How does an antibody hold a surface crowded with negative charge? The site on this target, a secondary thiamine-phosphate synthase enzyme from Halobacteria, is lined with Asp and Glu, broken up by small polar residues, a few greasy ones (Phe, Leu, Trp) and an occasional Arg. A binder needs positive charge in the right places, polar groups for the Ser and Thr residues, and side chains that fit the gaps between. Every structure and every verdict below comes from a computer model; nothing here has been measured in a laboratory.

The target sequence is: MSGSFTVETDHGVSVTDVTDLVTERVPDNVEDGICTVHVPHTTAGVTINEAESGLLADVETILSTLVSDDQAYRHDEIDDNATAHLRSMLLGSSVSVPITDGHLDLGTWQSILFFDGDGPRRRTVTVAIVGDS

The starting antibody, heavy chain (HC) and light chain (LC) variable domains, is: VH: QVQLVESGGGLIQPGGSLRLSCAVSGFKVKKRSMTWVRQAPGKGLEWVSVIRVTGQTNYADSVVGRFTISRDNSKNTLYLQMNSLRAEDTAVYYCASVDVSLGSSFAFAYWGQGTLVTVSS VL: DIQMTQSPSTLSASVGDRVTITCRASQSISSYLAWYQQKPGKAPKLLIYDASKLQSGVPSRFSGSGSGTEFTLTISSLQPDDFATYYCQQQYSSEGLTFGQGTKVDIK

In silico complex, binder last:
Amino acid sequence: MSGSFTVETDHGVSVTDVTDLVTERVPDNVEDGICTVHVPHTTAGVTINEAESGLLADVETILSTLVSDDQAYRHDEIDDNATAHLRSMLLGSSVSVPITDGHLDLGTWQSILFFDGDGPRRRTVTVAIVGDS
Amino acid sequence: QVQLVESGGGLIQPGGSLRLSCAVSGFKVKKRSMTWVRQAPGKGLEWVSVIRVTGQTNYADSVVGRFTISRDNSKNTLYLQMNSLRAEDTAVYYCASVDVSLGSSFAFAYWGQGTLVTVSS
Amino acid sequence: DIQMTQSPSTLSASVGDRVTITCRASQSISSYLAWYQQKPGKAPKLLIYDASKLQSGVPSRFSGSGSGTEFTLTISSLQPDDFATYYCQQQYSSEGLTFGQGTKVDIK
């Protein structure tokens, strides 16, 4: 079974904690299973880590260091967003979280973090649930 | 119909303890981040504590070490255990929750009507 | 913690006036800022979330703008029901979901 939600992002690069939105999509009658969060966009991504404000700022900094705005990118010959694609590739487009005893089996400090490399956008996030009740 | 109802407020002496409850209907407390916010008489809103769906808790510096936020998923109730109470903890205490249909985090759309805690000799 | 500073602390205005309240964050919070209205003896009411999105049931004379560290709440034509205290709150970090100190809007 699957559902989705939309994230509306501001200009530029952003990281959004979507843990609550994903948790709401876990049906009450699923006890054990797998929750997959999929970002069907080539300039956005998803990962699991701590939603600590300093760490979130560091994510933007390190992605800008690894994928510099000052380099010439061949993709920019047809689009002007090569850095968004490349930064999104580094984070990945899907994460999977076990469902145990009816809840997402996230560690206490784990959050599901949505990345947008090319805002402002309306971004769809897909939540697919496979499990038994 | 979302409804949050706080209880457990009252008059207590400095150094005492009190436990506030927030009875929740309309959603499961385990599925949303829940918060406590207080307001001293004639003063502004002060965030007190949050508990996230993962069980992670955070506290304002003014209460850390003295207050404990918790929830009982089977009773669908949020708690705030307040220890070592001081006069400056006198306030109306609100519980609040997010509305996940907004597609936003930590915007508190649902509030209780508050419970008064008075700490005085 | 992210400090939220509102200005002004109080303002006096007449029905029909355009009112602007500002909120400044001590660090960038992107667009993750909420505005609340509170009347005496009542719980706060969410007006605006994510800096500019209007909560359901809130009149269209309310609008929000800003990103990064500077944000504004605007009431385009003040109505009698709008005399209240307004608070901003950062939605960015759950380490401290801090509020501004408030802005009281009084009738003049």
């Amino acid at each position: 079974m699957s559902g989705s939600f939309t994230v509306e992002t501001d200009h530029g690069v952003s990281v959004t904690d979507v843990t609550d939105l994903v948790t709401e999509r876990v049906p009450d009658n699923v006890e054990d299973g797998i929750c997959t969060v999929h970002v069907p966009h080539t300039t956005a991504g998803v990962t699991i880590n701590e939603a600590e404000s300093g760490l979130l700022a560091d994510v933007e900094t390190i992605l800008s260091t690894l994928v510099s705005d000052d380099q010439a990118y061949r993709h920019d010959e047809i689009d002007d967003n090569a850095t968004a694609h490349l930064r999104s590739m580094l984070l990945g487009s899907s994460v999977s979280v076990p469902i145990t005893d009816g809840h997402l089996d996230l560690g206490t400090w784990q959050s599901i973090l949505f990345f947008d490399g090319d805002g402002p956008r309306r971004r769809t996030v897909t939540v697919a649930i496979v499990g038994d009740s | 119909q979302v409804q949050l109802v706080e209880s457990g407020g009252g008059l207590i002496q400095p150094g005492g303890s009190l436990r506030l409850s927030c009875a929740v209907s309309g959603f499961k407390v385990k599925k949303r981040s829940m918060t406590w916010v207080r307001q001293a008489p004639g003063k502004g809103l002060e965030w007190v504590s949050v508990i996230r769906v993962t069980g992670q808790t955070n506290y304002a510096d003014s209460v850390v070490g003295r207050f404990t936020i918790s929830r009982d998923n089977s009773k669908n109730t949020l708690y705030l255990q307040m220890n070592s109470l001081r006069a400056e903890d006198t306030a109306v205490y609100y519980c609040a929750s997010v509305d996940v249909s907004l597609g936003s985090s930590f915007a508190f759309a649902y509030w209780g009507q508050g419970t008064l805690v008075t700490v005085s000799s | 913690d992210i400090q939220m500073t509102q200005s002004p602390s109080t303002l006096s205005a007449s029905v029909g006036d355009r009112v602007t309240i500002t909120c400044r964050a001590s660090q960038s919070i992107s667009s993750y800022l909420a505005w609340y209205q509170q009347k005496p003896g009542k719980a706060p009411k969410l007006l605006i979330y994510d800096a500019s999105k209007l909560q359901s049931g809130v009149p269209s004379r309310f609008s929000g703008s800003g990103s990064g560290t500077e944000f504004t709440l605007t009431i385009s034509s003040l109505q009698p029901d709008d005399f209240a205290t307004y608070y901003c709150q950062q939605q960015y970090s759950s380490e401290g979901l801090t509020f501004g100190q408030g802005t009281k809007v009084d009738i003049k």

Residues are numbered sequentially along each chain. In the starting model, HC Lys31 pairs with target Asp28, HC Arg52 with target Asp17 and LC Lys53 with target Glu8. HC Ser33 hydrogen-bonds target Asp20, while HC Thr54 and HC Gln56 cover target Thr108. LC Glu95 is the oddity: it hydrogen-bonds target Ser53 but sits near the like-charged target Glu52.

### HC 100, 105 and 106

What happens when three neighbors in CDR-H3 change together, as HC V100I + HC S105D + HC F106L?

The mutant is a far poorer predicted binder, so the starting design remains the best design so far. Originally, HC Val100 packs against target Glu24, HC Ser105 hydrogen-bonds the backbone of target Asp17, and HC Phe106 only grazes Asp17. The model cannot place the mutant reliably, so its new contacts are unknown. The negative charge of Asp105 near target Asp17 may be one cost, but the three substitutions are not separated.

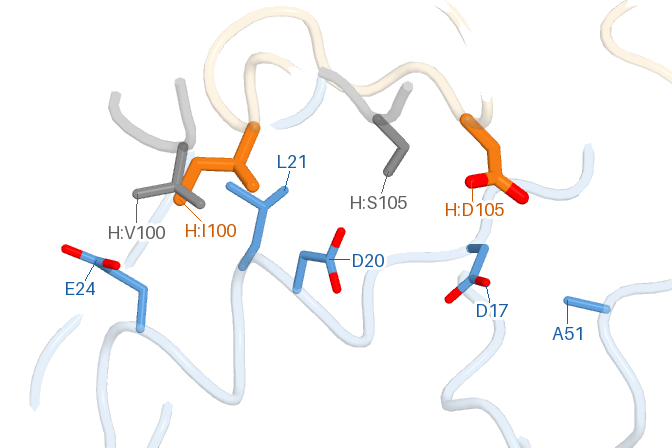
Close-up of HC V100I + HC S105D, old side chains gray and new ones orange, with target Asp17, Asp20, Leu21, Glu24 and Ala51 in blue. These views use one predicted model apiece and draw its polar contacts as dashes; the text counts only contacts that most of the models share.

### HC 52 and 100, LC 53

Can Met replace both a charged residue in CDR-H2 and a small one in CDR-H3, while a Lys in CDR-L2 becomes Arg: HC R52M + HC V100M + LC K53R?

This mutant is computed to be strongly unfavorable, and the best design so far stands. HC Arg52 had a salt bridge to target Asp17 and a hydrogen bond to target Ser111; HC Val100 packed on target Glu24; LC Lys53 paired with target Glu8. No trustworthy placement shows what replaces them. Met52 has no charge to offer Asp17, a likely part of the loss, whereas Arg53 keeps its positive charge.

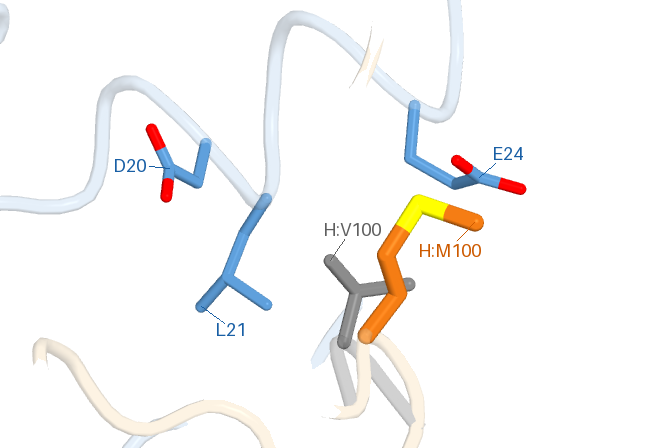
Close-up of HC V100M, laid onto the earlier design's pose, with target Asp20, Leu21 and Glu24.

### HC 33 and 52, LC 30

What if CDR-H1 loses a hydroxyl and two other loops each receive a proline: HC S33A + HC R52P + LC S30P?

The result is a far poorer predicted binder, and nothing is carried forward. HC Ser33 had hydrogen-bonded target Asp20 through both backbone and side chain, and HC Arg52 had held target Asp17 and Ser111. LC Ser30 made only slight contact with target Asp10. The mutant's own position is too uncertain to read. Ala33 and Pro52 both lack the polar groups they replace, which probably hurts, though the shares cannot be divided.

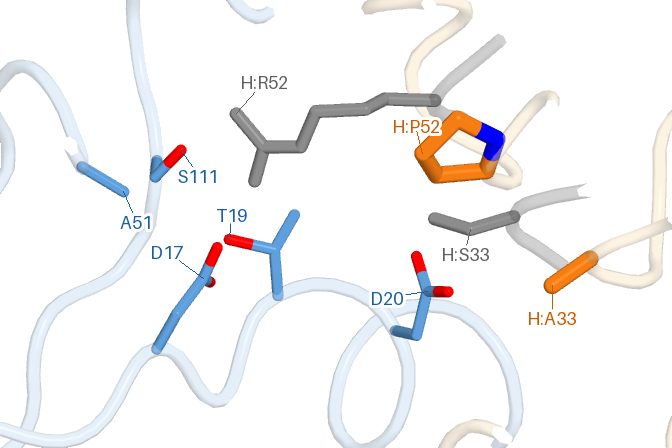
Close-up of HC R52P + HC S33A, with target Asp17, Thr19, Asp20, Ala51 and Ser111.

### HC 52 and 53

Would a greasy side chain beside a flexible glycine serve CDR-H2 better: HC R52L + HC V53G?

Again the mutant is a far poorer predicted binder, leaving the best design so far unchanged. The model gives it no dependable pose. Before the change, HC Arg52 bridged to target Asp17 and hydrogen-bonded target Ser111, while HC Val53 lightly touched target Thr19, Asp20 and Thr23. Leu cannot pair with an acid, so lost charge is a reasonable suspect, with the loss of Val53 as a possible accomplice.

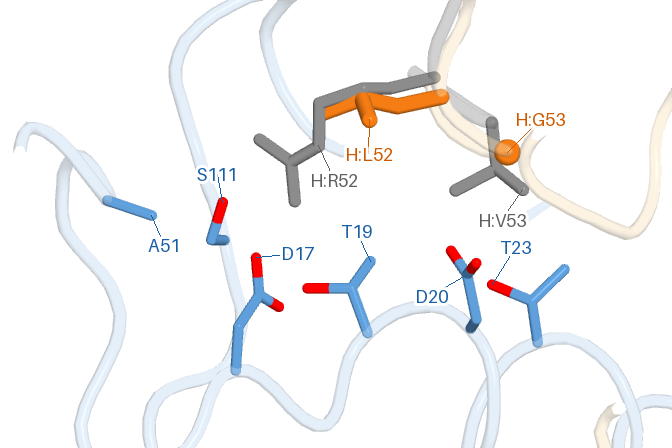
Close-up of HC R52L + HC V53G, laid onto the earlier design's pose, with target Asp17, Thr19, Asp20, Thr23, Ala51 and Ser111.

### LC 30

Does a longer polar side chain in CDR-L1 reach anything useful: LC S30N alone?

The mutant is computed to be about equal to the best design so far, so it is not adopted. LC Ser30 lightly touches target Asp10; Asn30 lightly touches Asp10 and target Ser14. Swapping one neutral polar residue for another at the edge of the contact seems to change little.

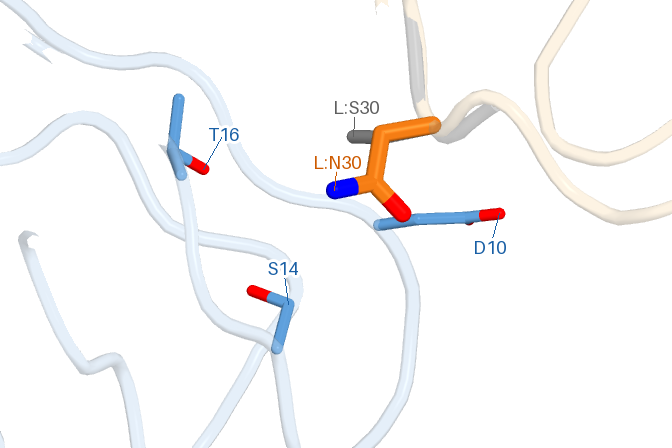
Close-up of LC S30N, with the old binder laid onto the new pose and target Asp10, Ser14 and Thr16 drawn.

### HC 55

What does an added negative charge do in CDR-H2, facing a target already rich in acids: HC G55D alone?

The mutant is a better predicted binder and becomes the best design so far. Position 55 does not explain this directly: Gly and Asp alike merely brush target Thr108. The modelled gains lie in CDR-H1, where HC Lys28 now packs on target Asp28 and HC Arg32 forms a salt bridge with target Glu24. How Asp55 might favor them is not clear from the contacts.

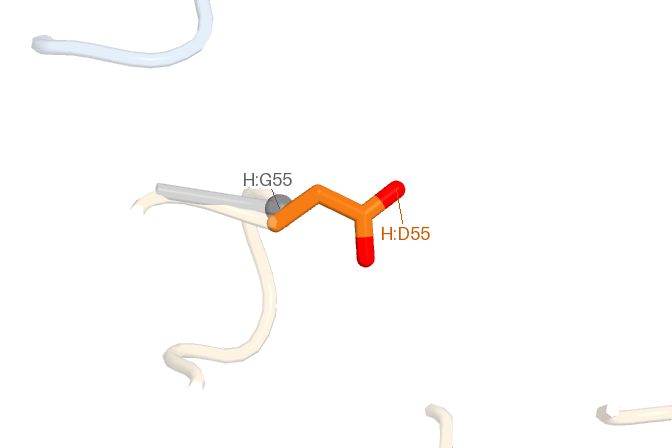
Close-up of HC G55D, with no target residue close enough to be drawn.

### HC 103, LC 32 and 55

Now take three loops at once: HC G103D in CDR-H3, LC Y32K in CDR-L1 and LC Q55A in CDR-L2. Where would each charge land?

This combination is computed to be favorable and is carried forward. HC Gly103 barely met target Thr6 and Leu21; Asp103 packs on target Phe5, hydrogen-bonds the backbone of Thr6 and pairs with target Arg25. LC Tyr32 gives up its hydrogen bond and packing at target Thr16, and Lys32 makes only light contact there. LC position 55 has no steady contact either way. Elsewhere, LC Tyr92 gains packing on target Leu56 and LC Ser93 on target Ser53, while LC Glu95 loses packing on target Glu52. Opposite charges at Asp103 and Arg25 offer a plausible reason, not an isolated one.

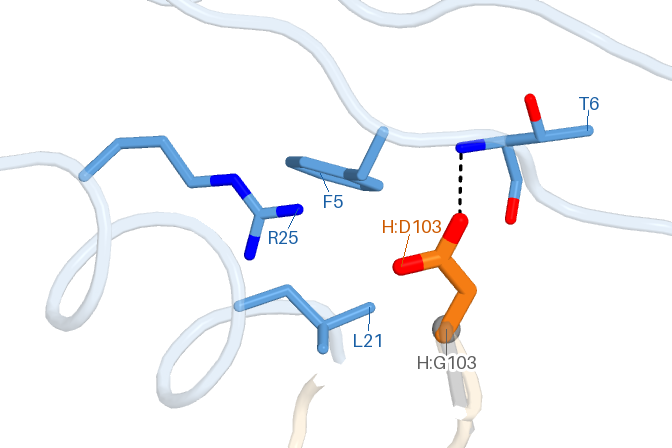
Close-up of HC G103D, with target Phe5, Thr6, Leu21 and Arg25.

### HC 33, 52 and 105

Is it enough to keep the hydroxyl at 33 and the positive charge at 52, while 105 becomes large and charged: HC S33T + HC R52K + HC S105R?

It is not: the mutant is a far poorer predicted binder, and the best design so far is kept. There, HC Ser33 hydrogen-bonds target Asp20, HC Arg52 hydrogen-bonds target Ser111 and the backbone of target Gln110, and HC Ser105 hydrogen-bonds the backbone of target Asp17. The mutant has no reliable pose to compare. Arg105 is much bulkier than Ser, which may be hard to accommodate, but any of the three substitutions could be responsible.

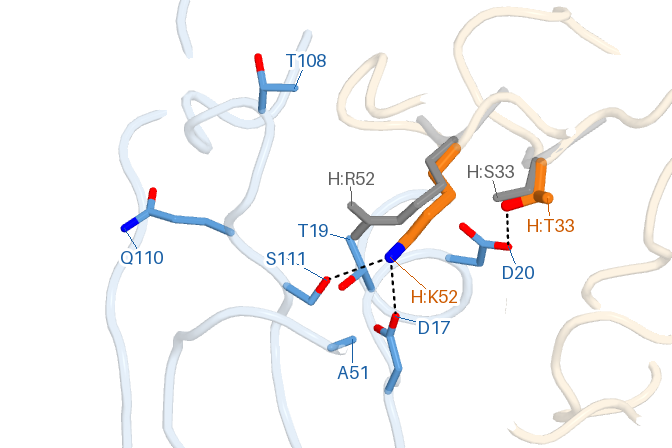
Close-up of HC R52K + HC S33T, with target Asp17, Thr19, Asp20, Ala51, Thr108, Gln110 and Ser111.

### HC 103 and LC 32

What if two of the accepted substitutions are reversed, leaving LC Ala55 in place: HC D103G + LC K32Y?

The mutant is a poorer predicted binder, so Asp103 and Lys32 stay. Gly103 keeps only faint contact with target Thr6 and Leu21, losing the packing on Phe5, the hydrogen bond to Thr6 and the salt bridge to Arg25. Tyr32 regains its hydrogen bond and packing at target Thr16, and LC Ser93 loses its packing on target Ser53. The pair matters in the model; losing the charge match at Arg25 may be why.

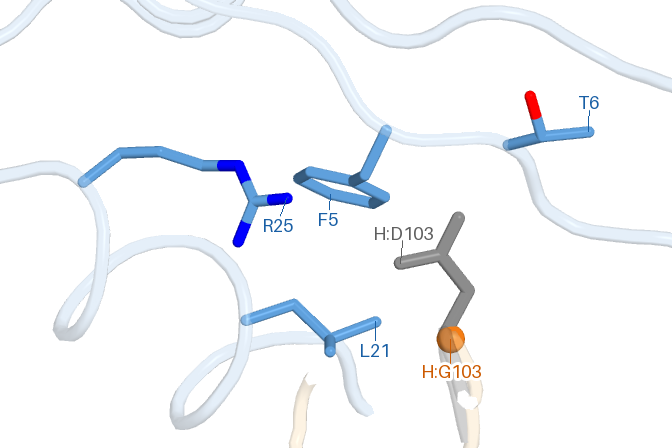
Close-up of HC D103G, with target Phe5, Thr6, Leu21 and Arg25.

### HC 103, LC 31 and 95

Could a small polar residue do at 103 while the light chain sheds a side chain and an awkward charge: HC D103S + LC S31G + LC E95L?

The trade is computed to be unfavorable, and the best design so far holds. Ser103 only skims target Leu21 and Arg25. LC Ser31 had packed on target Asp10; Gly31 hydrogen-bonds it through its backbone instead. Leu95 escapes the like charge of target Glu52 and packs on it, but gives up a hydrogen bond to target Ser53. HC Thr54 also loses packing on target Thr108. The missing negative charge opposite Arg25 is a likely contributor, not a proven one.

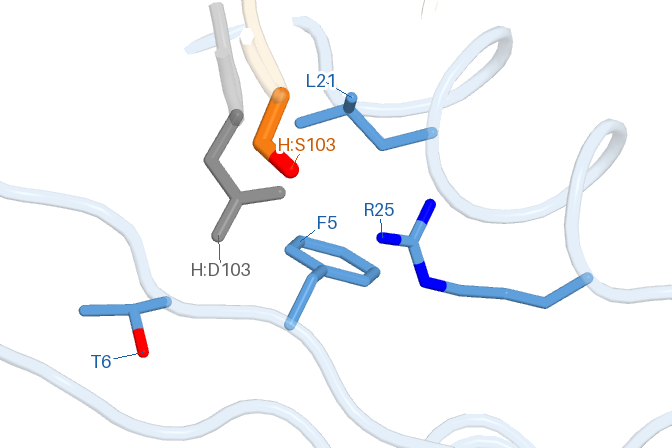
Close-up of HC D103S, with target Phe5, Thr6, Leu21 and Arg25.

### HC 106, LC 30 and 53

If the target is acidic, does more positive charge help: HC F106R + LC S30K + LC K53R?

Here it does not; the mutant is a poorer predicted binder and is set aside. Yet the new charges find partners. Arg106 pairs with target Asp17, where Phe106 made slight contact. Lys30 packs on target Asp10, hydrogen-bonds the backbone of target Val13 and pairs with target Glu60. Arg53 keeps Lys53's packing and salt bridge at target Glu8. Meanwhile HC Val53 loses packing on target Thr23, and HC Asp103 loses target Phe5 and Arg25. Perhaps the added salt bridges do not repay those losses.

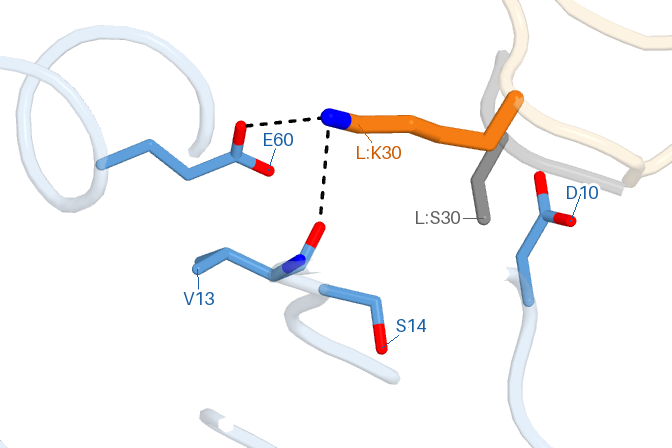
Close-up of LC S30K, with target Asp10, Val13, Ser14 and Glu60.

### HC 28

How much rests on one Lys in CDR-H1: HC K28P alone?

The mutant is a poorer predicted binder, so Lys28 remains. Lys28 packs on target Asp28 and forms a salt bridge with it; Pro28 has no steady contact. HC Lys31 also loses packing on target Thr23 and Glu24, and HC Arg32 its salt bridge to Glu24. New contacts from HC Arg52 and HC Val53 to target Asp20 do not compensate. Pro carries no charge to answer Asp28, which fits the result.

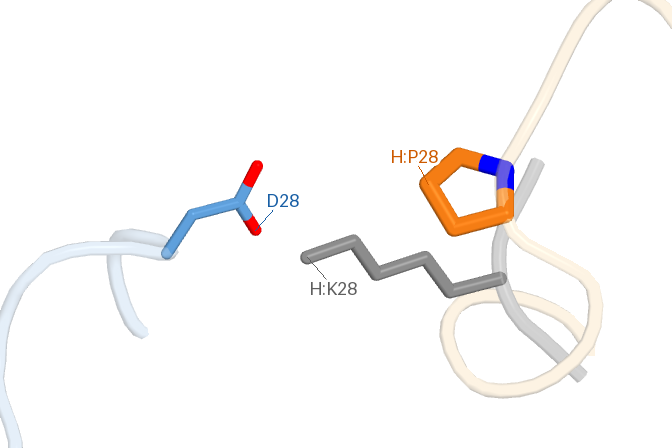
Close-up of HC K28P, with target Asp28.

### HC 109 and LC 93

What can two very small trims do, one in CDR-H3 and one in CDR-L3: HC A109G + LC S93A?

Together they give a better predicted binder, which becomes the best design so far. HC position 109 has no steady target contact before or after, and LC residue 93 packs on target Ser53 as either Ser or Ala. The modelled gains are nearby: LC Ile2 packs on Ser53, and LC Lys32 packs on target Thr16. The contacts do not show which substitution matters.

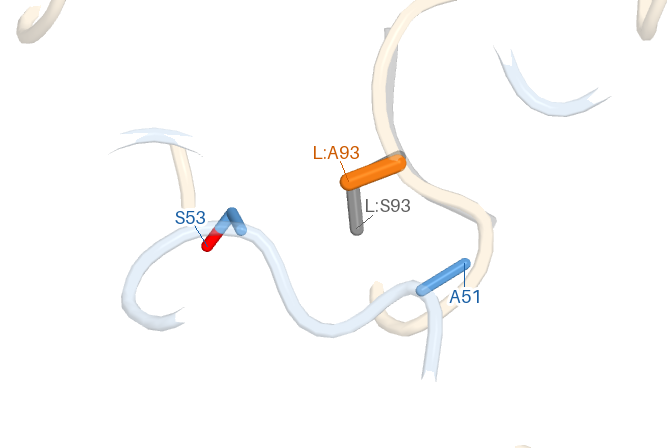
Close-up of LC S93A, with target Ala51 and Ser53.

### HC 103 and LC 32 again

Does the earlier reversal, HC D103G + LC K32Y, fare differently on this updated design?

It is still a poorer predicted binder, and Asp103 and Lys32 are retained. Gly103 again loses target Phe5, the Thr6 hydrogen bond and the Arg25 salt bridge. Tyr32 adds a hydrogen bond to target Thr16, HC Val100 packs on target Leu21, and LC Lys53 hydrogen-bonds the backbone of target Glu8. These gains do not offset the change, consistent with a useful charge match at Arg25.

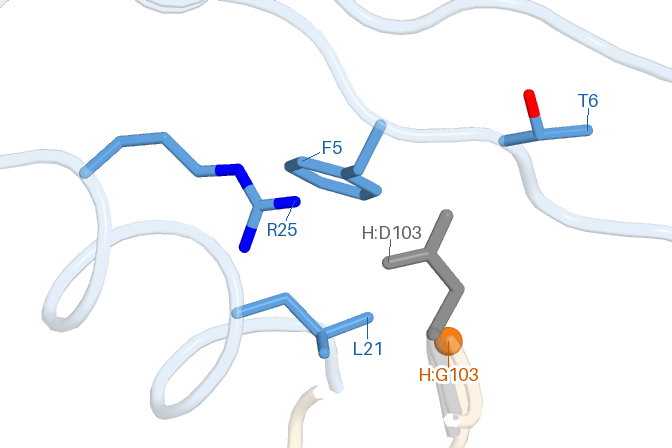
Close-up of HC D103G on the updated design, with target Phe5, Thr6, Leu21 and Arg25.

### HC 30, 53 and 105

Can one mutant win by making more contacts in all three heavy-chain loops: HC K30Y + HC V53S + HC S105Q?

It is computed to be unfavorable, and the best design so far stays. Tyr30 packs on target His103, where Lys30 barely reached target Gly102. Ser53 keeps Val53's packing on target Thr23 and adds a hydrogen bond to target Asp20. Gln105 trades Ser105's hydrogen bond to the Asp17 backbone for hydrogen bonds to the backbones of target Thr19 and Asp20, and packs on Asp17, Val18 and Asp20. The contact list looks richer, so it does not explain the poorer result.

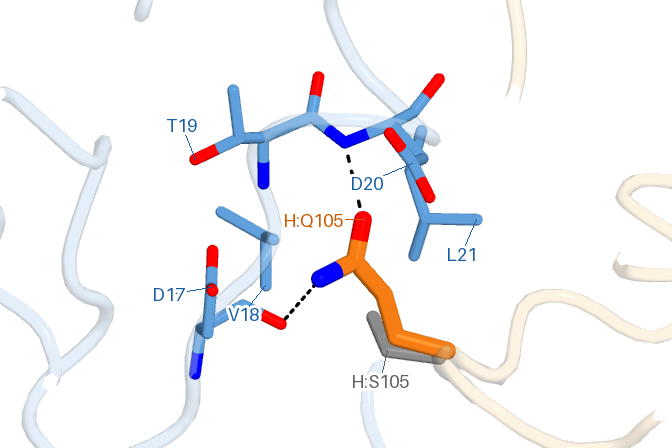
Close-up of HC S105Q, with target Asp17, Val18, Thr19, Asp20 and Leu21.

### LC 91

Does a large aromatic ring help in CDR-L3, at a position away from the target: LC Q91Y alone?

The mutant is a poorer predicted binder, and Gln91 is kept. Neither residue steadily touches the target. LC Lys32 gains a hydrogen bond to target Thr16 and LC Ala93 packs on target Glu52, but LC Ile2 loses its packing on target Ser53. The extra bulk of Tyr may disturb the loop, though the contacts do not settle it.

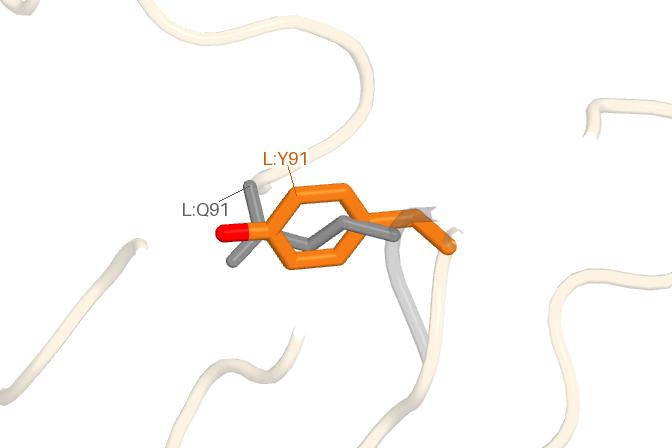
Close-up of LC Q91Y, with no target residue close enough to be drawn.

### What this target wants from a binder

The overall best is the mutant that added HC A109G + LC S93A. It also carries HC G55D + HC G103D + LC Y32K + LC Q55A, and is a far better predicted binder than the starting antibody. Its sequence is: VH: QVQLVESGGGLIQPGGSLRLSCAVSGFKVKKRSMTWVRQAPGKGLEWVSVIRVTDQTNYADSVVGRFTISRDNSKNTLYLQMNSLRAEDTAVYYCASVDVSLDSSFAFGYWGQGTLVTVSS VL: DIQMTQSPSTLSASVGDRVTITCRASQSISSKLAWYQQKPGKAPKLLIYDASKLASGVPSRFSGSGSGTEFTLTISSLQPDDFATYYCQQQYASEGLTFGQGTKVDIK

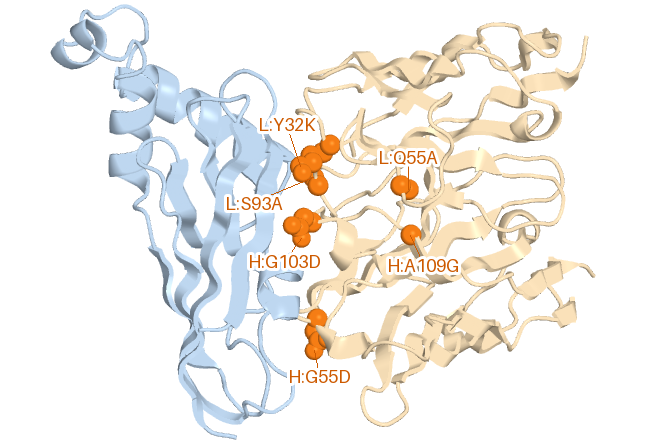
The whole final complex, target pale blue and binder pale orange, with the side chains that differ from the start as orange spheres.

The predictions favor positive charge placed against particular acids. HC Lys28 opposite target Asp28 has the clearest support, since replacing it alone is unfavorable. HC Arg52, near target Asp17 and Ser111, looks demanding: Met, Pro, Leu and even Lys all appear in far poorer mutants, though always with other substitutions. HC Lys31, HC Arg32 and LC Lys53 also face acids, but the first two are never changed, and Arg at LC 53 appears only in mixed mutants.

The exception to positive charge is HC 103, where Asp meets target Arg25. Gly and Ser there accompany poorer predictions, and Asp103 is favored together with LC Lys32, not demonstrably by itself. HC Asp55 is favorable alone, for reasons its contacts do not reveal.

Small polar residues seem to suit HC 33 and HC 105, beside target Asp20 and Asp17. Every replacement tried there belongs to a poorer mutant, but never alone. HC Val100, against target Glu24, carries the same caution. Small residues at HC 109 and LC 93 are favored as a pair, and LC 30 tolerates Asn.

What to avoid, on these predictions, is removing Lys28, placing Tyr at LC 91, or adding charge and contacts without checking what is lost elsewhere. A longer list of contacts is not, by itself, a better predicted binder.